The binder covered a largely helical face of the DUF4878 domain-containing protein from a Solirubrobacterales bacterium, together with the adjoining strands. This surface combined a hydrophobic patch among the helices, a cluster of charged side chains around the strands, and a helical arginine lying between the antibody's two chains.

Target sequence: MFSSVDKAMADGDFAGACARFSSHQQATIVAGANRAGIKVTACAGALSTLIKRTGITRAQLAQTFGGGAAPKVQAVSVHGNQATVTYTTSTQGRKYTETDALVRESGQWKADRVVKRDPSG

Starting antibody Fv: VH: EVQLVESGGGLVKPGGSLRLSCAASGFTFSSYNMSWVRQTPEKRLEWVATISSDGSNKYFPDSVQGRFTISRDNAKNSLYLQMNSLRAEDTAVYYCAREDVEFGSAALDSWGQGTTVTVSS VL: DIVMTQTPLSLSVTPGQPASISCKSSQSDRWLMFLIFLNWYLQKPGQSPQLLIYLVSRRASGVPDRFSGSGSGTDFTLKISRVEAEDVGVYYCLQIVGDKETFGGGTKVEIK

Predicted starting complex, target first:
């Protein structure tokens, strides 16, 4: 689940990434774009426009979100429609421990936010 | 020449209210987002509020949410901050600032001289 | 809440020497990285703050090229290649993430 967002981002599939975000995270992204003067109502359009202004190429985007080792889950906590997952991963050769918050919406678990991310090396 | 002139500061007791004004000139006021930023006696800068160019979006930190209201009158080139339920920690110099609209950088590219608000028994 | 940690708290610099100021963000949500804007401000003694750098590395109009900004993710740096007397004051970073803005605590720069 959590790696699906990263794969969508790495592929430039912003609609796919947004579909895996909670409604709360989608609203945060849309609000941030509107704060930046970008008139959008949808998460996918917000991401594509914001990323375009960074000048990042499709290859650089793939490198930023793709290519890590498979995440190694350390802990999972589930309470009703809310969950957290703590796992280790690597990005560009550095190891990180990350905790993500997830929410269940319409029977599907969605990525809500990254709660914590710490270097482990 | 961009000019921003704040007024309405003063001494007020805790729980009281105060309304700040900012008179703008030298630019097309209705084309710019506007912000209030305060500087505490300890010289910390704290963002207080932002209003979009047409007044349709308003943003606040949690510390003032529900107590402060931001508004603008584009016909009068004026920005306002209504402060209610004032606390000692609201004591500061309050600056009016213009937000650069280019690519939504949120860069505060012009600042007024500030007006002093003191909340004290 | 996002915390911006500025270091050092103060610098005492010989004229003509370089200076470096760091801001580190507690913002950990890497999926929001494209919503992050980082600006730098200088407040000279007795004056209002003035914009120096926006969008991490872009100099505001009239800012000398001895000022440069850099950084990414959570780590950002302002460098002054050769400090001059007019550069004295307090430097603040500002991070904007989504609909929230957070200033760093400030770095006082003095000439020794």
């Amino acid at each position: 689940m959590f790696s699906s967002v990263d794969k969508a981002m790495a592929d430039g599939d912003f609609a796919g990434a947004c579909a895996r975000f909670s409604s709360h995270q989608q609203a945060t992204i849309v609000a941030g774009a509107n704060r930046a003067g970008i008139k959008v109502t949808a998460c996918a359009g917000a991401l594509s426009t914001l990323i375009k202004r960074t000048g990042i190429t499709r290859a650089q985007l793939a490198q930023t979100f793709g290519g890590g080792a498979a995440p190694k889950v350390q802990a999972v906590s589930v309470h009703g429609n809310q969950a957290t997952v703590t796992y280790t991963t690597s990005t560009q050769g550095r190891k990180y421990t990350e905790t993500d918050a997830l929410v269940r919406e319409s029977g599907q678990w969605k990525a809500d936010r990254v709660v914590k991310r710490d270097p482990s090396g | 020449e961009v000019q921003l002139v704040e007024s309405g500061g003063g001494l007020v007791k805790p729980g009281g209210s105060l309304r700040l004004s900012c008179a703008a000139s030298g630019f097309t006021f209705s084309s710019y987002n506007m912000s209030w930023v305060r500087q505490t006696p300890e010289k910390r800068l704290e963002w207080v509020a932002t209003i979009s160019s047409d007044g349709s979006n308003k943003y606040f930190p949690d510390s003032v949410q529900g107590r402060f209201t931001i508004s603008r009158d584009n016909a009068k080139n004026s920005l306002y901050l209504q402060m209610n339920s004032l606390r000692a920690e609201d004591t500061a110099v309050y600056y009016c600032a213009r937000e650069d609209v280019e690519f939504g950088s949120a860069a505060l590219d012009s600042w007024g001289q500030g007006t002093t608000v003191t909340v004290s028994s | 809440d996002i915390v911006m940690t500025q270091t050092p708290l103060s610098l005492s610099v010989t004229p003509g020497q370089p200076a470096s100021i760091s801001c580190k963000s507690s913002q950990s949500d890497r999926w929001l990285m494209f919503l992050i804007f980082l600006n730098w401000y200088l407040q000279k003694p007795g004056q209002s703050p003035q914009l120096l750098i926006y969008l991490v590395s872009r100099r505001a109009s009239g800012v000398p090229d001895r000022f440069s900004g850099s950084g990414s993710g959570t780590d950002f740096t302002l460098k002054i290649s050769r400090v001059e007397a007019e550069d004295v004051g307090v430097y603040y970073c500002l991070q904007i993430v989504g609909d929230k803005e957070t200033f760093g605590g400030g770095t006082k720069v003095e000439i020794k």

Binder residues are marked HC (heavy chain) or LC (light chain), and unmarked residues belong to the target. Numbering is sequential along each chain. All structures and binding effects described here were predicted by computation, not measured in a laboratory. Each candidate was made from the parent sequence, meaning the best design at that point.

The first candidate carried LC D29F in CDR-L1, where the aspartate had hydrogen-bonded to Gln25 and the Val114 backbone and rested against Arg113 and Val114. Predicted binding was essentially unchanged, and the parent sequence was kept. The phenylalanine found no lasting contact, and LC Leu32 lost Thr28, so the aspartate's bonds appeared dispensable in this setting.

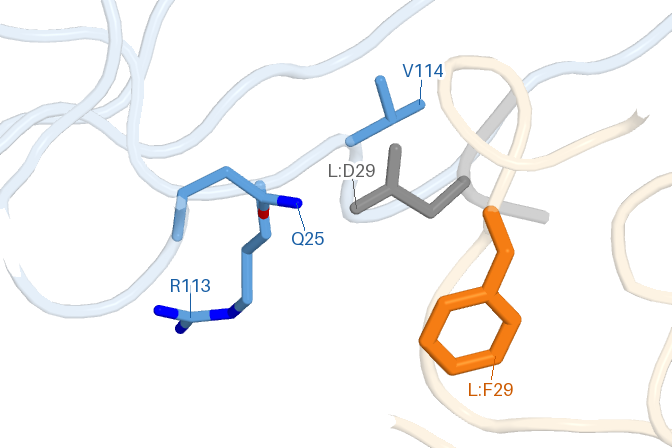
LC D29F beside Gln25, Arg113 and Val114, with the old side chain gray, the new one orange and target residues blue. Each close-up shows one of several predicted models, with close polar atoms joined by dashes; only those that persist from model to model count as bonds in the text.

LC R30A removed the neighboring arginine, which had formed salt bridges with Asp6 and Glu98, hydrogen-bonded to Tyr87 and lain against the like-charged Arg117. This candidate was predicted to bind more weakly. It could not be placed reliably on the target, but a methyl group cannot pair with carboxylates, which probably explained the loss.

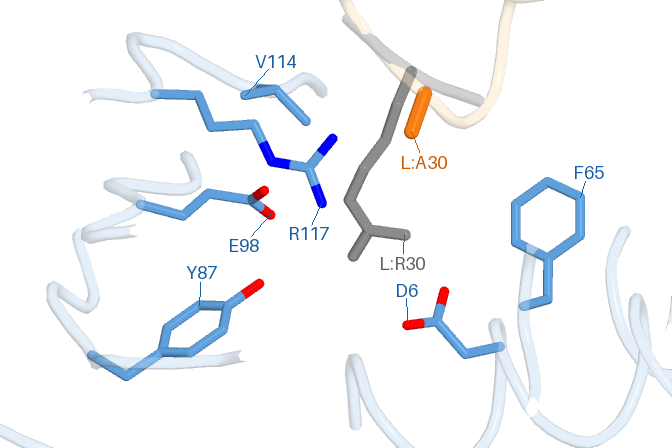
LC R30A, with Asp6, Tyr87, Glu98 and Arg117.

HC V101L/A106P altered CDR-H3, where the valine had made no stable contact and the alanine had only grazed Arg35. The modelled interface improved, and this candidate became the parent sequence. The leucine reached Ala36, the proline still only brushed Arg35, and LC Phe34 lost Leu61. Extra nonpolar contact or a stiffer loop may have helped, though neither replacement was tested alone.

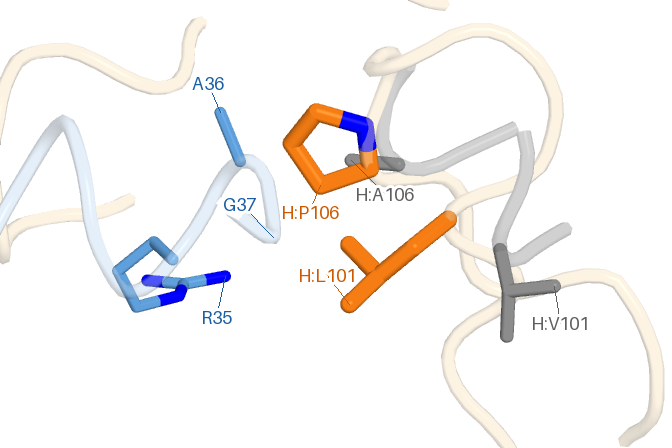
HC V101L/A106P near Arg35, Ala36 and Gly37.

LC W31Q/L32Y changed the middle of CDR-L1. The tryptophan had nestled among Val5, Phe21, Ala111, Arg113 and Val114 while hydrogen-bonding to Asp6, and the leucine had touched Thr28. The modelled interface deteriorated sharply, leaving no dependable binding geometry. Glutamine probably could not fill the indole's space, although the bulkier tyrosine may also have interfered.

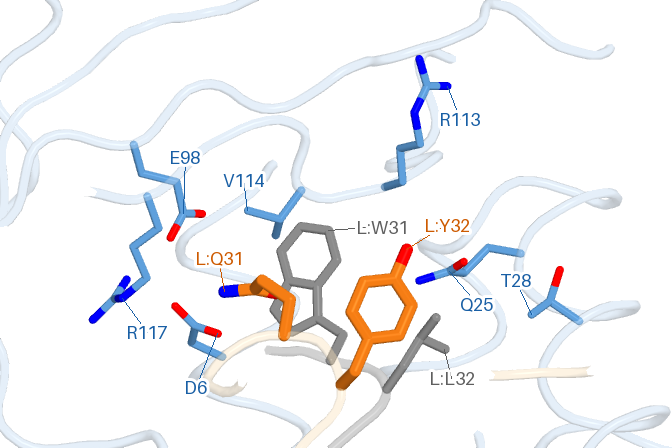
LC W31Q/L32Y laid onto the earlier design's pose, with Asp6, Gln25, Thr28, Arg113 and Val114.

LC D29E/D99E lengthened two acidic side chains. LC Asp29 had contacted Gln25, Arg113 and Val114, while LC Asp99 in CDR-L3 had leaned on Ala31. Weaker binding was predicted. The glutamates kept these contacts except for the Gln25 hydrogen bond; elsewhere, LC Ser28 gained Arg117 and HC Tyr59 lost Ala31. Because LC D29F had shed the same bond harmlessly, its loss alone was an unconvincing explanation.

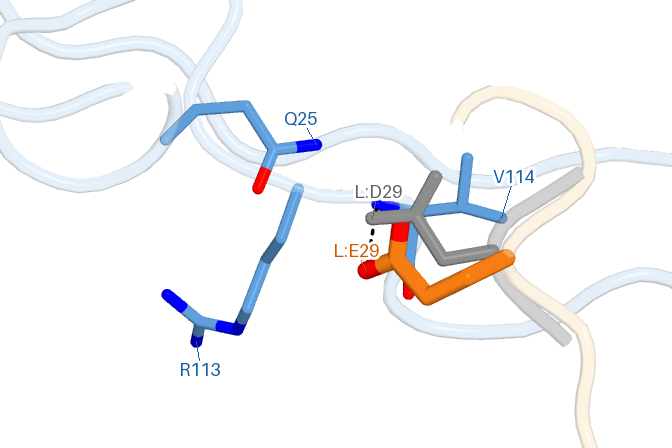
LC D29E beside Gln25, Arg113 and Val114.

LC D29S/R30E replaced that same aspartate along with the arginine that bridged to Asp6 and Glu98. The candidate was predicted to bind far more weakly, and its position on the target was uncertain. Bringing a negative charge toward two carboxylates was a plausible cause, with the serine's share unresolved.

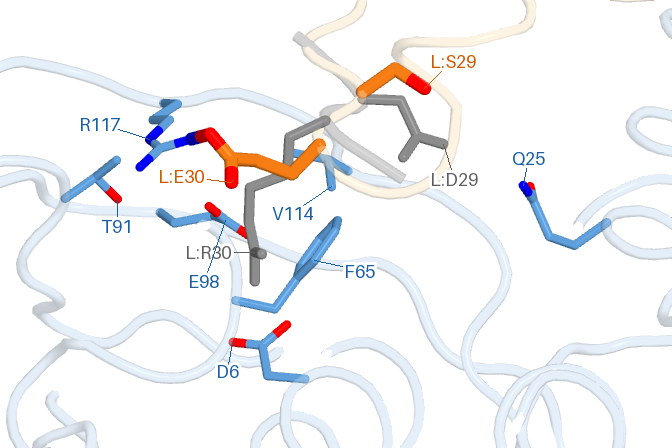
LC D29S/R30E, with Asp6, Gln25, Glu98, Val114 and Arg117.

HC Y59S was paired with LC S28Y. The CDR-H2 tyrosine had lain against Ala31 and Arg35, and the CDR-L1 serine had touched Lys116 and hydrogen-bonded to the backbone of Val114 and Val115. The modelled interface held about level, so neither replacement was adopted. HC Ser59 made no persistent contact, LC Tyr28 merely skimmed Val114, and neighboring CDR-L1 contacts thinned. HC Thr50 settled against Arg35, but the contacts did not clearly explain why the losses cost so little.

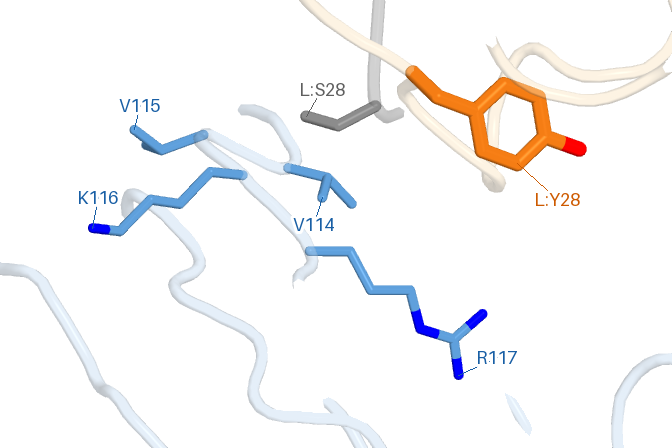
LC S28Y alongside Val114, Val115, Lys116 and Arg117.

HC L101D with LC R30N exchanged the leucine on Ala36 and the arginine paired with Asp6 and Glu98. Predicted binding fell steeply. The aspartate hardly reached Ala36 and Gly37, while the asparagine hydrogen-bonded to Arg117 and the salt bridges disappeared. Lost charge pairing would fit the other replacements of LC Arg30, though a carboxylate beside nonpolar Ala36 could have added to the cost.

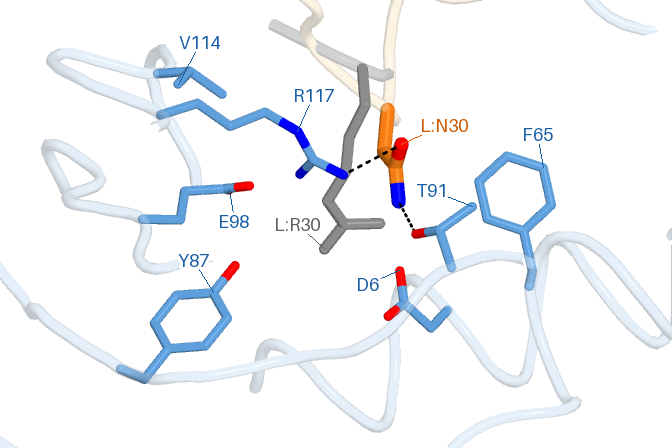
LC R30N, with Asp6, Tyr87, Glu98 and Arg117.

LC S28M/W31H replaced the serine bonded to the target's strand backbone and the tryptophan lodged beside Val5 and Phe21. Here the modelled interface deteriorated. Methionine made only glancing contacts. Histidine retained Val5, Phe21 and the Asp6 hydrogen bond and added Phe65, but lost Ala111, Arg113 and Val114. Both replacements loosened the hold on the strand, which may have accounted for the decline.

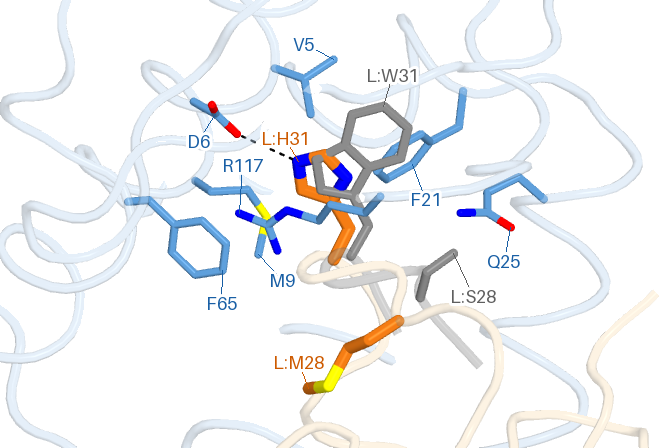
LC S28M/W31H, with Val5, Asp6, Phe21, Phe65 and Arg117.

HC N57L changed a CDR-H2 asparagine that had scarcely met Asn34. The candidate was predicted to bind more tightly and became the parent sequence. Leucine rested against Asn34, although HC Leu101 lost Ala36. The gain belonged to this single replacement, probably because a nonpolar side chain fitted closely where the amide had formed no hydrogen bond to the target.

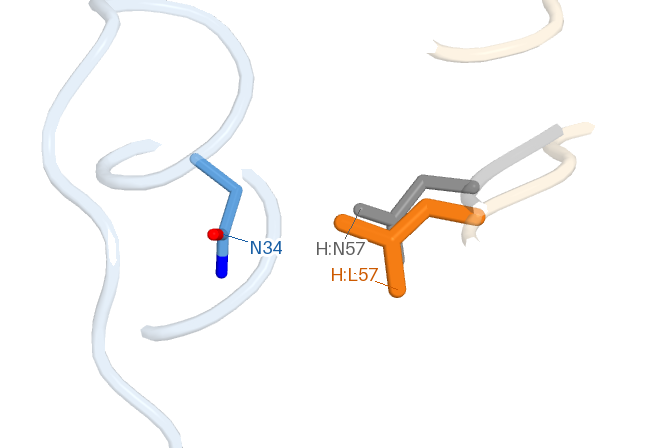
HC N57L next to Asn34.

LC L32Q/G98H altered a leucine lying across Gln25, Thr28 and Ile29, and a CDR-L3 glycine in faint contact with Thr28, Ala31, Gly32 and Arg35. The prediction was for weaker binding. Glutamine hydrogen-bonded to Gln25 but gave up Thr28 and Ile29, histidine met Thr28, and HC Leu57 lost Asn34. Reduced hydrophobic coverage or crowding at the former glycine could each have been responsible.

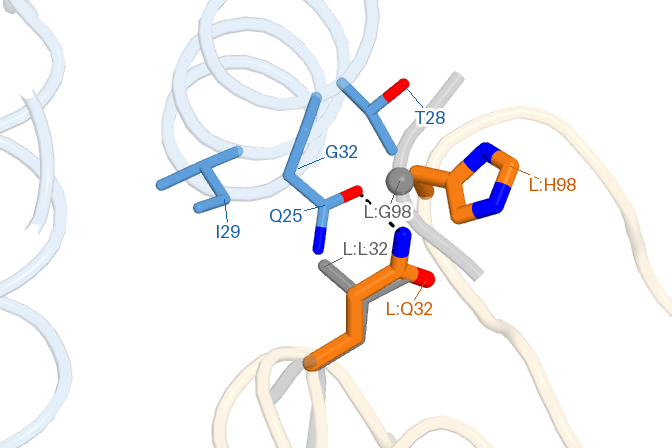
LC L32Q/G98H, with Gln25, Thr28, Ile29 and Gly32.

LC D29Y/D99Q removed two negative charges, from the aspartate bonded to Gln25 and Val114 and the one beside Ala31. The modelled interface deteriorated greatly. Tyrosine found no steady partner, while glutamine stayed on Ala31. LC Ser28 lost its bonds to the Val115 and Lys116 backbone, and HC Leu57 left Asn34, although other contacts formed. Given the earlier tolerance of LC Phe29, the contacts did not explain so large a drop.

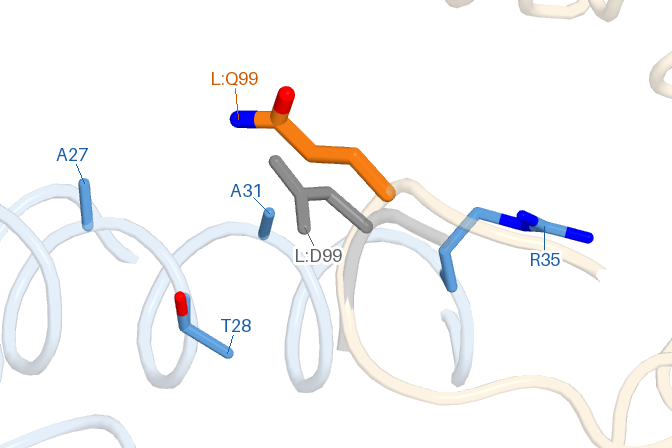
LC D99Q near Ala27, Thr28, Ala31 and Arg35.

HC Y59F with LC L32M changed the tyrosine on Ala31 and Arg35 and the leucine on Gln25, Thr28 and Ile29. Although chemically conservative, the pair was predicted to bind much more weakly. Phenylalanine preserved the tyrosine's contacts, but methionine held only Thr28, and LC Ser28 and LC Asp29 both lost hydrogen bonding. Leucine's branched shape may have helped seat CDR-L1, though an effect of the missing hydroxyl could not be excluded.

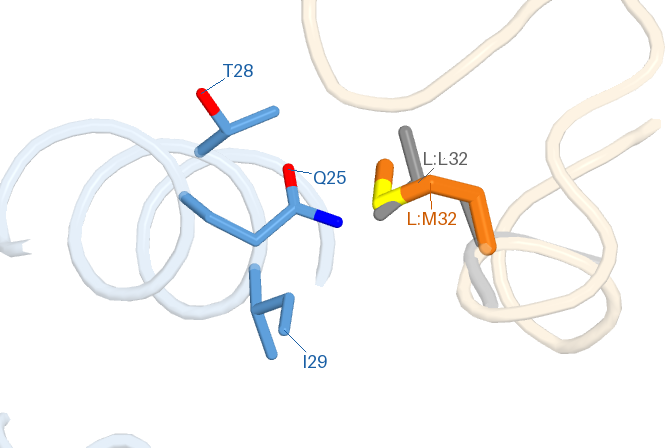
LC L32M beside Gln25, Thr28 and Ile29.

HC N33W with LC F37W replaced a CDR-H1 asparagine that lacked stable contact and a CDR-L1 phenylalanine that just brushed Ala36. The modelled interface improved, and both replacements entered the parent sequence. HC Trp33 lay against Asn34 and Arg35, and LC Trp37 covered Gly32 and Ala36. Arg35 gained a hydrogen bond from HC Thr50 and closer contact with HC Pro106 while losing HC Tyr59, and HC Leu101 regained Ala36. Together the broad rings probably filled spare room around this helix, whose glycine and alanine allowed a close approach.

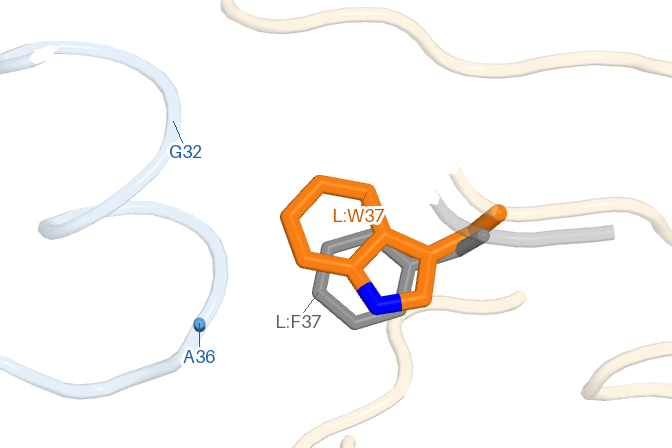
LC F37W, with Gly32 and Ala36.

LC D29Y/G98Q changed the aspartate bonded to Gln25 and Val114 and the glycine whose backbone now hydrogen-bonded to Arg35. Far weaker binding was predicted. Tyrosine again lacked a stable contact, and glutamine touched Thr28 without keeping the Arg35 bond. HC Thr50 also lost its bond to Arg35, and HC Trp33 and HC Leu57 left Asn34. A side chain in place of the glycine may have disturbed the fit around the helix, but that replacement was never isolated.

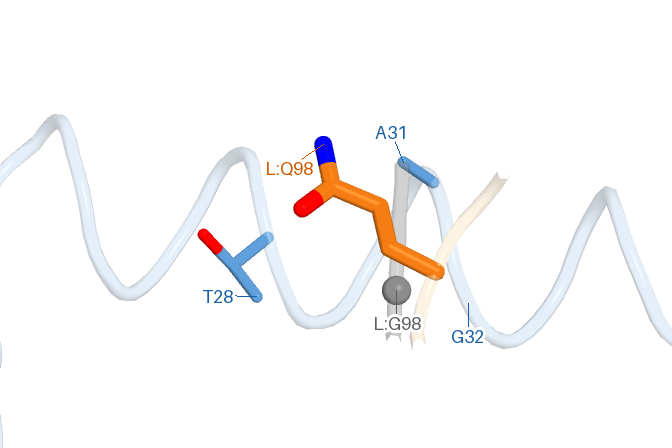
LC G98Q near Thr28, Ala31 and Gly32.

HC W33T with LC L35W shrank the tryptophan on Asn34 and Arg35 and enlarged a CDR-L1 leucine that had touched Ile29, Gly32 and Leu50. The modelled interface deteriorated severely. Threonine made no lasting contact, whereas LC Trp35 kept the leucine's partners and added Ala33, Ala46 and Leu47. Hydrogen bonds from HC Thr50 to Arg35 and from LC Ser28 to Val114 and Val115 vanished. Uncovering Arg35, wedging a large ring against the helices, or both, probably outweighed the added contact.

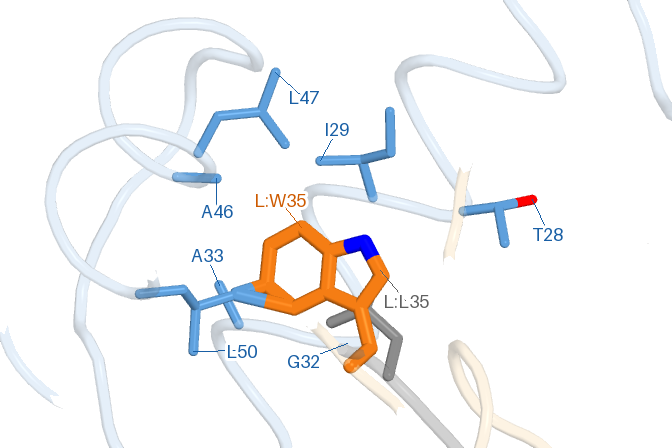
LC L35W among Ile29, Gly32, Ala33, Ala46, Leu47 and Leu50.

The best design overall carried HC N33W/N57L/V101L/A106P and LC F37W. It was predicted to bind far more tightly than the starting Fv, with a confidently modelled interface.

Final sequence: VH: EVQLVESGGGLVKPGGSLRLSCAASGFTFSSYWMSWVRQTPEKRLEWVATISSDGSLKYFPDSVQGRFTISRDNAKNSLYLQMNSLRAEDTAVYYCAREDLEFGSPALDSWGQGTTVTVSS VL: DIVMTQTPLSLSVTPGQPASISCKSSQSDRWLMFLIWLNWYLQKPGQSPQLLIYLVSRRASGVPDRFSGSGSGTDFTLKISRVEAEDVGVYYCLQIVGDKETFGGGTKVEIK

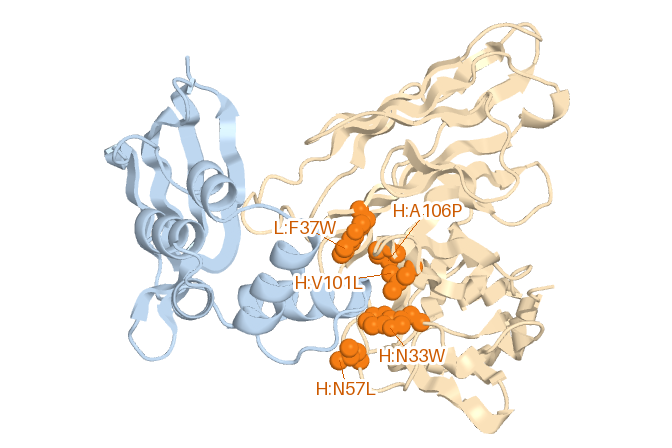
The whole final complex, with the target pale blue, the binder pale orange and side chains that differ from the start shown as orange spheres.

The predictions favored keeping the core of CDR-L1: a positive LC Arg30 for Asp6 and Glu98, a large aromatic LC Trp31 between Val5, Phe21 and the strand, and leucines at LC positions 32 and 35 against Ile29. LC Met33 and LC Phe34 extended the hydrophobic contact to Phe65 but were never varied. Around Arg35, the favored design kept salt bridges from HC Glu99 and LC Glu101, also untested, and hydrogen bonds from HC Thr50 and the CDR-L3 backbone. Every predicted gain came from placing nonpolar or aromatic residues at underused positions facing Gly32 through Ala36: tryptophans at HC 33 and LC 37, leucines at HC 57 and HC 101, and proline at HC 106.

The predictions disfavored candidates that removed or reversed the charge of LC Arg30, shrank LC Trp31 or HC Trp33, reshaped LC Leu32 or LC Leu35, or replaced LC Gly98 or LC Asp99, although most of that evidence came from paired replacements. LC Ser28, LC Asp29 and HC Tyr59 each tolerated a replacement, but none yielded a predicted gain.